Target sequence, the death-on-curing protein of Clostridium botulinum: MIIETLDKEDIFLIHQQTIEEFGGELGHFDNTDGKVQSILSQQYPSFGYEKYPTIFNKASMLMYFFIKGHCFRDGNKRVGLTVAKVFLGINGIELDLTNEQAIQLTLGIASCTLRNIQIDKFIFEDLTSILEDNSYYEE

Starting nanobody, numbered sequentially along the chain: EVQLVESGGGVVQPGGSLRLSCVASRITFSLYYMAWYRQTPGNQRDWLATIILNKYTNYADSVKGRFTVSRDNAKNTVYLQMNSLRPEDTALYYCRDRANDYWGQGTLVTVSS

Modelled complex:
Amino acid sequence: MIIETLDKEDIFLIHQQTIEEFGGELGHFDNTDGKVQSILSQQYPSFGYEKYPTIFNKASMLMYFFIKGHCFRDGNKRVGLTVAKVFLGINGIELDLTNEQAIQLTLGIASCTLRNIQIDKFIFEDLTSILEDNSYYEE
Amino acid sequence: EVQLVESGGGVVQPGGSLRLSCVASRITFSLYYMAWYRQTPGNQRDWLATIILNKYTNYADSVKGRFTVSRDNAKNTVYLQMNSLRPEDTALYYCRDRANDYWGQGTLVTVSS
């Protein structure tokens, strides 16, 4: 199965639309381009190894890193959630979270201070499970 | 509050074409993750097509090749072009904003001789 992937232009458009809808500063840091590209590269194998092999692994990775990566001055939590929805959507999957679930999930990720690889792995597995359990394939 | 408004429904003969439109009630509202559905009486809404970021499209098998979803960014309008219409395409057609979970009121399409 070929997994559809997002590119840098997709991320910048999502950020622009987030700021237009919810307010905040559109501006980038000097390293925004590099950070976005670094996160997006995780959609693909590295040296034949896929760290995030399933559609839901990739969606959770994108959500987590766009929330935590501080790519933008504002909107990072909303960008992370929207990127996960869009990534699943371009792969024919609808993520269906209530507003309360979405708020709790994004705040939970954003408030997490990860200093340990084992903690990072636990959070990814939990996030992956949450996304998968709240998703439906479009027919 | 944002409302989605569909238009372009009507009566058409088999083999005919219609173009449906979906606009938001606010000019600043973005329609970047939109889908079209249809519903016949007594049934659930059926997914037909999705358009994401004016770039990614996907279609239900029942309409693939006959229907085309598109977006005009200047008008902030999403379209469903329906060609080669059949009597079984008769339904109430809805647009949905999947990013914010808003639905339109629906526009009726009737395909009959």

The site was largely helical. It ran from the target's Asp10 to Phe22 and from Thr82 to Ile90, with Glu94 on a strand and Glu138 near the C-terminus. All structures were computed, and each outcome came from a model's assessment of the predicted interface, without experiment. Every round changed the parent, the best nanobody so far.

## Round 1

Threonine 28 to asparagine and serine 30 to tryptophan in CDR1 accompanied lysine 55 to phenylalanine in CDR2. Thr28 had no stable partner, Ser30 hydrogen-bonded to target Gln17, and Lys55 paired with target Asp7 and Asp10. The set was predicted to impair binding severely. Trp30 and Phe55 reached the target's Leu13 and Ile90 respectively, which perhaps could not offset the lost salt bridges.

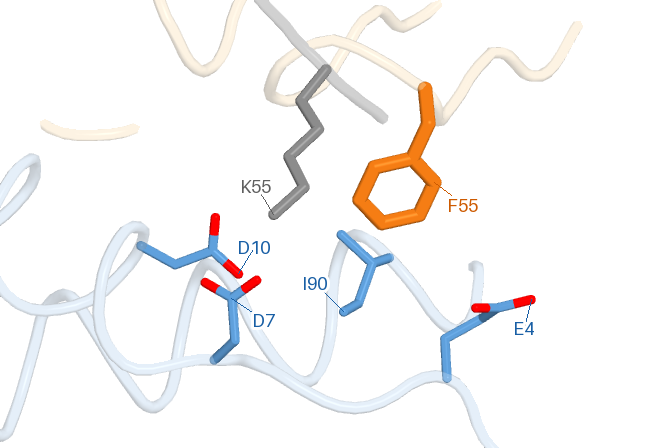
Lysine 55 to phenylalanine beside target Asp7, Asp10 and Ile90, with the old side chain gray, the new orange and the target blue. These views use one predicted model apiece and draw its polar contacts as dashes; some don't hold up in repeat predictions, and the text doesn't count them.

## Round 2

This round combined serine 30 to alanine, isoleucine 52 to proline and asparagine 58 to threonine. On the target, Ser30 bonded to Gln17, Ile52 covered Val86, Gly89 and Ile90, and Asn58 grazed Gly92. Predicted binding was greatly impaired, and no reliable complex emerged. Proline may have distorted CDR2, though its effect was not isolated.

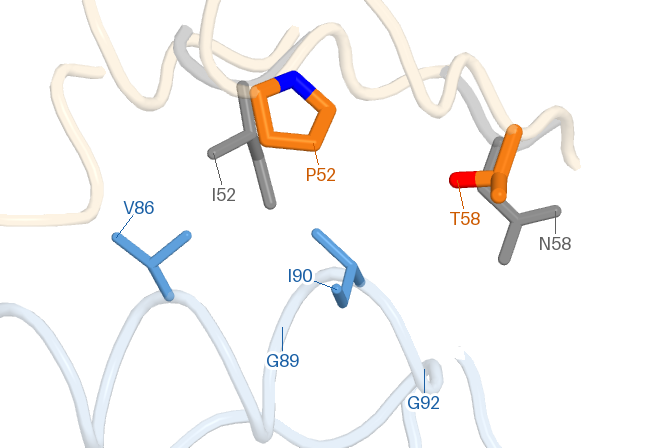
Isoleucine 52 to proline and asparagine 58 to threonine, near target Val86, Gly89, Ile90 and Gly92.

## Round 3

Threonine 28 to valine joined leucine 53 to asparagine and tyrosine 56 to tryptophan. Leu53 lay against target Asp10, Leu13 and Ile14, while Tyr56 bonded to Asp10 and touched Ile90. These changes were predicted to impair binding. Val28 stayed unengaged, Asn53 only brushed the target, and Trp56 met its Leu6 and Ile90. Losing the tyrosine's hydrogen bond may have contributed.

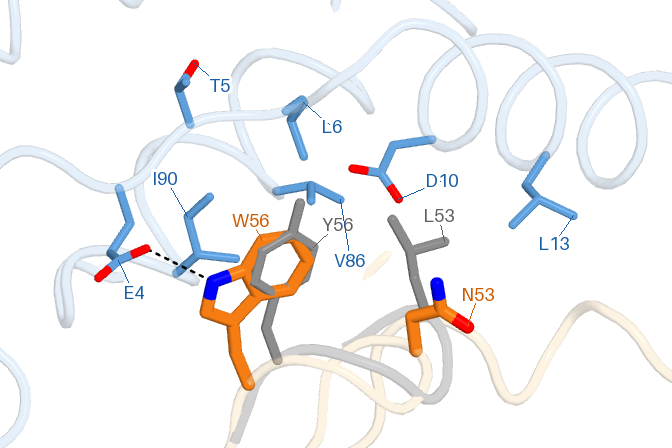
Tyrosine 56 to tryptophan and leucine 53 to asparagine, near target Leu6, Asp10, Leu13 and Ile90.

## Round 4

The single change was arginine 98 to aspartate in CDR3, where the arginine formed salt bridges with target Glu94 and Glu138. The model predicted impaired binding. Asp98 placed a negative charge beside both glutamates, probably turning attraction into repulsion.

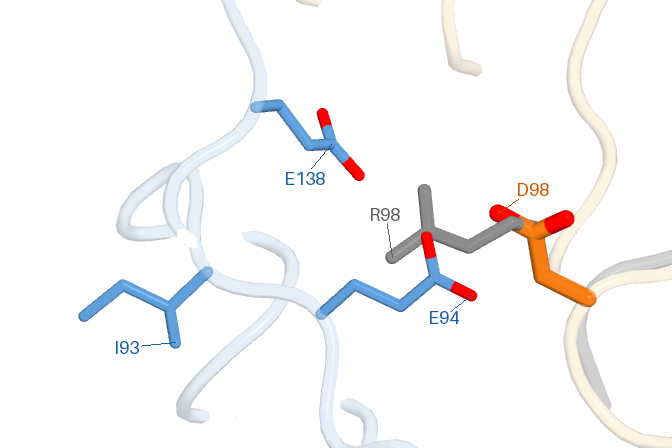
Arginine 98 to aspartate beside target Glu94 and Glu138.

## Round 5

Tyrosine 33 to serine, isoleucine 52 to serine and tyrosine 56 to phenylalanine came together. On the target, Tyr33 rested on Lys85, Ile52 on Val86, Gly89 and Ile90, and Tyr56 on Asp10 and Ile90. Binding was predicted to be heavily impaired, and the nanobody could not be placed with confidence. The small serines plausibly left too little surface against the helix.

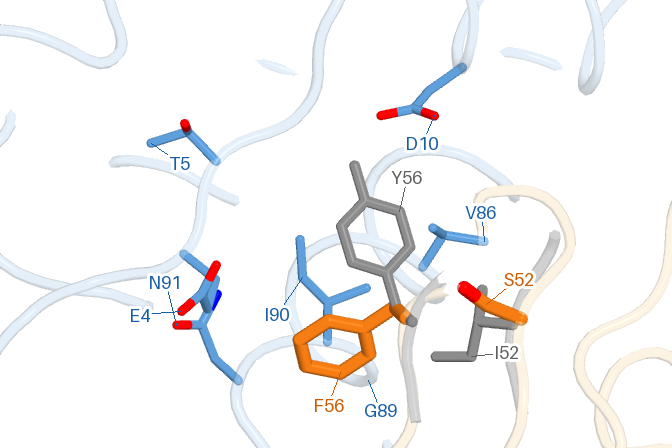
Tyrosine 56 to phenylalanine and isoleucine 52 to serine, overlaid on the parent's pose near target Asp10, Val86 and Ile90.

## Round 6

Tyrosine 56 to phenylalanine recurred with threonine 50 to alanine and arginine 98 to histidine. Tyr56 bonded to target Asp10, Thr50 to Glu138, and Arg98 to Glu94 and Glu138. A large impairment of binding was predicted. Ala50 and Phe56 lacked the bonding hydroxyls, and His98 offered target Glu94 a hydrogen bond in place of a salt bridge. Poorer pairing with the acidic surface was the likely cost.

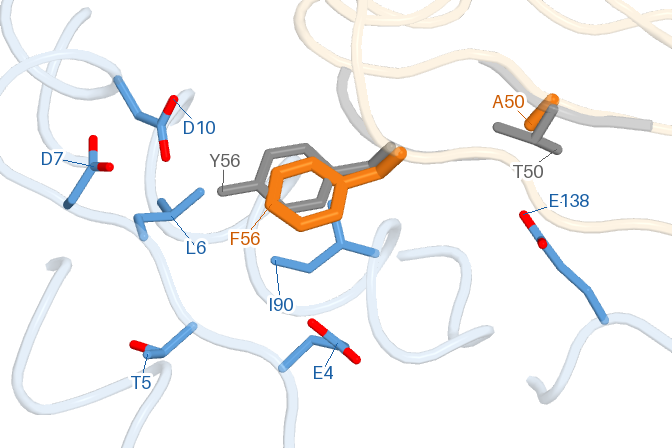
Tyrosine 56 to phenylalanine and threonine 50 to alanine, near target Asp10, Ile90 and Glu138.

## Round 7

Arginine 96 to proline replaced a salt-bridge partner of target Glu94 at the base of CDR3. It was predicted to impair binding sharply. Pro96 made no lasting contact, the nanobody shifted, and its Ala99 lost a backbone hydrogen bond to target Lys85. Proline's constrained backbone may have reshaped the loop.

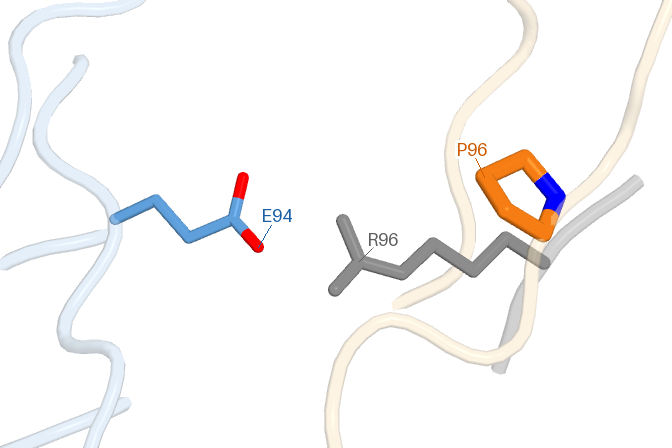
Arginine 96 to proline beside target Glu94.

## Round 8

Leucine 53 to valine shortened the side chain facing target Asp10, Leu13 and Ile14. Predicted binding was essentially unchanged. Val53 retained only Leu13, while the nanobody's Trp47 and Thr50 gained contacts with target Glu138. Leucine's wider reach apparently added little, and it stayed in the parent.

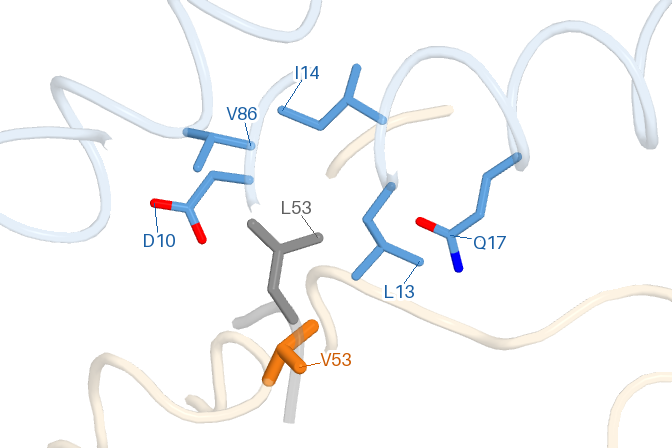
Leucine 53 to valine near target Asp10, Leu13 and Ile14.

## Round 9

Phenylalanine 29 to leucine was tested with tyrosine 56 to histidine and arginine 96 to tyrosine. Phe29 touched target Glu21, Tyr56 engaged Asp10 and Ile90, and Arg96 paired with Glu94. The combination was predicted to impair binding greatly. His56 preserved those contacts, but Leu29 and Tyr96 found no partners. The nanobody shifted and its Trp47 left target Glu138 and Glu139, suggesting a wider loss of fit.

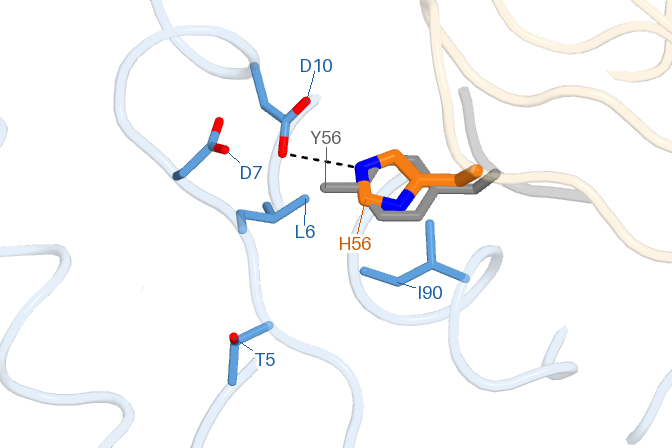
Tyrosine 56 to histidine near target Asp10 and Ile90.

## Round 10

The changes were tyrosine 33 to valine, leucine 53 to asparagine and arginine 96 to histidine, at positions contacting the target's Lys85, Leu13 region and Glu94 respectively. The prediction was severely impaired binding, without a dependable pose. As in round 5, the ring at position 33 was gone, but its share of the loss remained unknown.

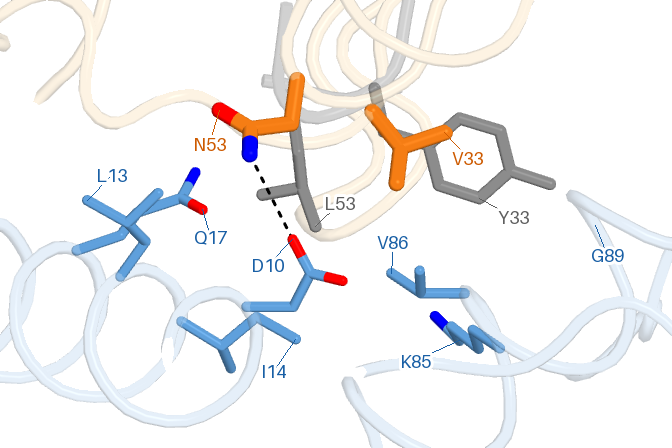
Leucine 53 to asparagine and tyrosine 33 to valine, near target Leu13, Ile14, Lys85 and Val86.

## Round 11

Phenylalanine 29 to serine and leucine 53 to serine accompanied asparagine 100 to tyrosine in CDR3. On the target, Phe29 touched Glu21, Leu53 met Asp10, Leu13 and Ile14, and Asn100 grazed Phe22. The variant was predicted to improve binding and became the parent. The serines made little or no contact, whereas Tyr100 lay against target Gln17 and Phe22. This aromatic packing was a plausible, though not isolated, source of the gain.

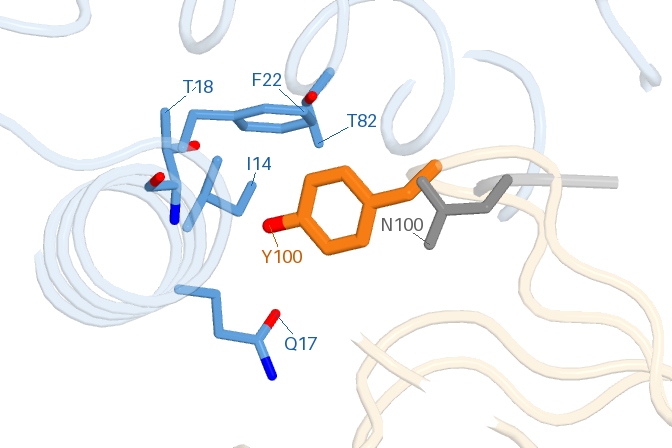
Asparagine 100 to tyrosine near target Gln17, Thr18 and Phe22.

## Round 12

Arginine 96 to methionine again altered the partner of target Glu94. Binding was predicted to hold about level, and the arginine was kept. Met96 made no stable contact, but nanobody Tyr37 bonded to target Glu94 and nanobody Arg98 paired with target Asp96, perhaps compensating. The salt bridge thus looked dispensable, pointing to proline itself in round 7.

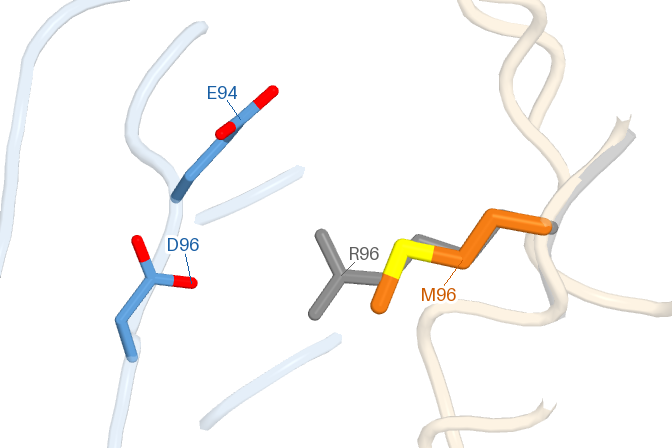
Arginine 96 to methionine beside target Glu94 and Asp96.

## Round 13

Alanine 99 to histidine enlarged a CDR3 residue whose backbone bonded to target Lys85. The model predicted that this would impair binding drastically. His99 kept the bond and added contact with target Thr82, while nanobody Val2 left target Glu21. These contacts did not explain so large a loss, although crowding was possible.

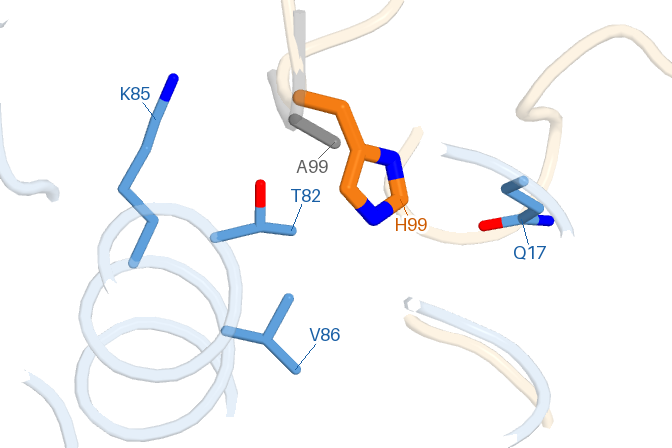
Alanine 99 to histidine near target Thr82, Lys85 and Val86.

## Round 14

Isoleucine 52 to serine, tyrosine 100 to phenylalanine and aspartate 101 to asparagine were combined. On the target, Ile52 covered Gly89 and Ile90, Tyr100 met Gln17 and Phe22, and Asp101 paired with Lys85. Together they were predicted to impair binding severely. Phe100 still packed well, but Ser52 and Asn101 disengaged, making the lost hydrophobic contact and salt bridge the likelier causes.

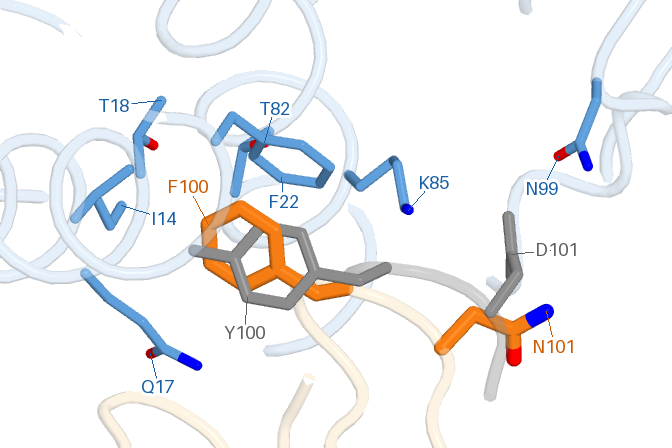
Tyrosine 100 to phenylalanine and aspartate 101 to asparagine, near target Gln17, Phe22 and Lys85.

## Round 15

Serine 53 to phenylalanine changed a CDR2 residue with no lasting target contact. Improved binding was predicted, and the change was carried forward. Phe53 spanned target Asp10, Leu13, Ile14 and Val86. Its ring probably buried a largely hydrophobic patch between the helices that serine had left open.

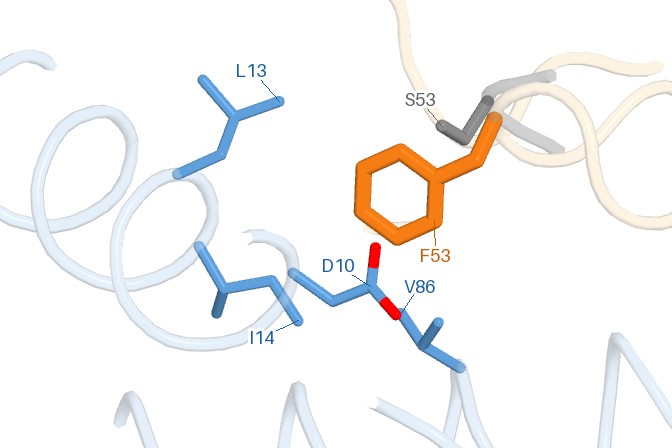
Serine 53 to phenylalanine near target Asp10, Leu13, Ile14 and Val86.

## Round 16

Phenylalanine 53 to tyrosine joined tyrosine 100 to valine and tyrosine 102 to arginine. Phe53 occupied the patch just described, Tyr100 packed along target Gln17, Glu21 and Phe22 and bonded to Thr18, and Tyr102 bonded to Glu21. The set was predicted to impair binding. On the target, Tyr53 kept only Leu13 and Val100 lost Gln17 and Thr18. A new salt bridge from Arg102 to target Glu21 seemingly could not compensate.

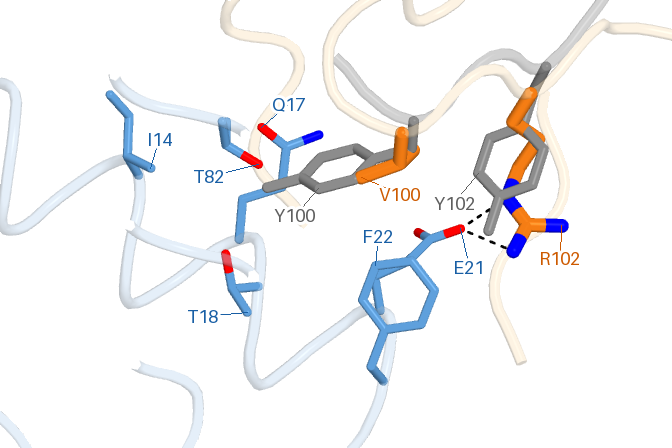
Tyrosine 100 to valine and tyrosine 102 to arginine, near target Gln17, Thr18, Glu21 and Phe22.

## Round 17

Tyrosine 33 to phenylalanine removed the hydroxyl from a ring lying on target Lys85 and Val86. No appreciable difference in binding was predicted, and the parent was retained. Phe33 kept both contacts, suggesting that the ring sufficed, although Arg98 and Tyr100 of the nanobody lost polar contacts.

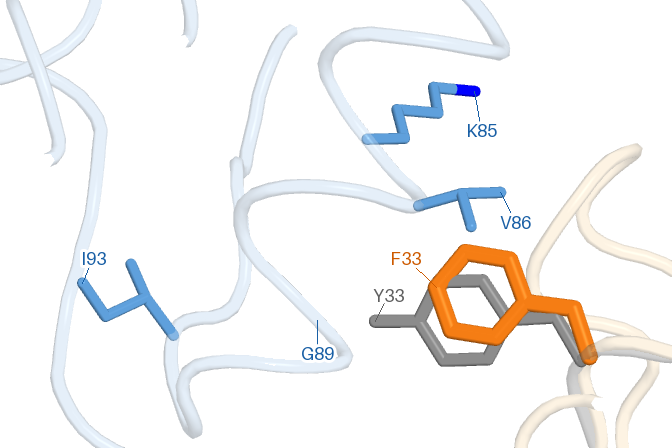
Tyrosine 33 to phenylalanine near target Lys85 and Val86.

## The resulting design

The best nanobody came from round 15: EVQLVESGGGVVQPGGSLRLSCVASRITSSLYYMAWYRQTPGNQRDWLATIIFNKYTNYADSVKGRFTVSRDNAKNTVYLQMNSLRPEDTALYYCRDRAYDYWGQGTLVTVSS

It differed from the start by Ser29, Phe53 and Tyr100, and was predicted to bind far better, through a confidently modelled interface.

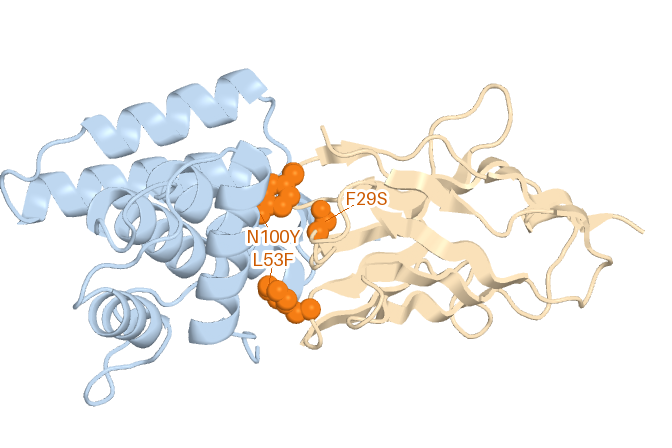
The final complex, with the target pale blue, the nanobody pale orange and side chains differing from the start as orange spheres.

The predictions favored a hydrophobic center built on the binder's Phe53, over target Leu13, Ile14 and Val86, and its Tyr100, against target Gln17, Thr18 and Phe22. A ring at binder position 33, tyrosine or phenylalanine, suited target Lys85 and Val86. Ile52 covered target Gly89 and Ile90, with Tyr56 alongside, although neither of these binder residues was changed alone.

Around this center, the predictions favored complementary charge: binder Lys55 toward target Asp7 and Asp10, Arg98 toward target Glu94, and Asp101 toward target Lys85. Of these, only position 98 was tested singly. Binder position 96 tolerated methionine in place of arginine. The changes most clearly to be avoided in the binder were an acid at 98, proline at 96 and histidine in place of the small Ala99.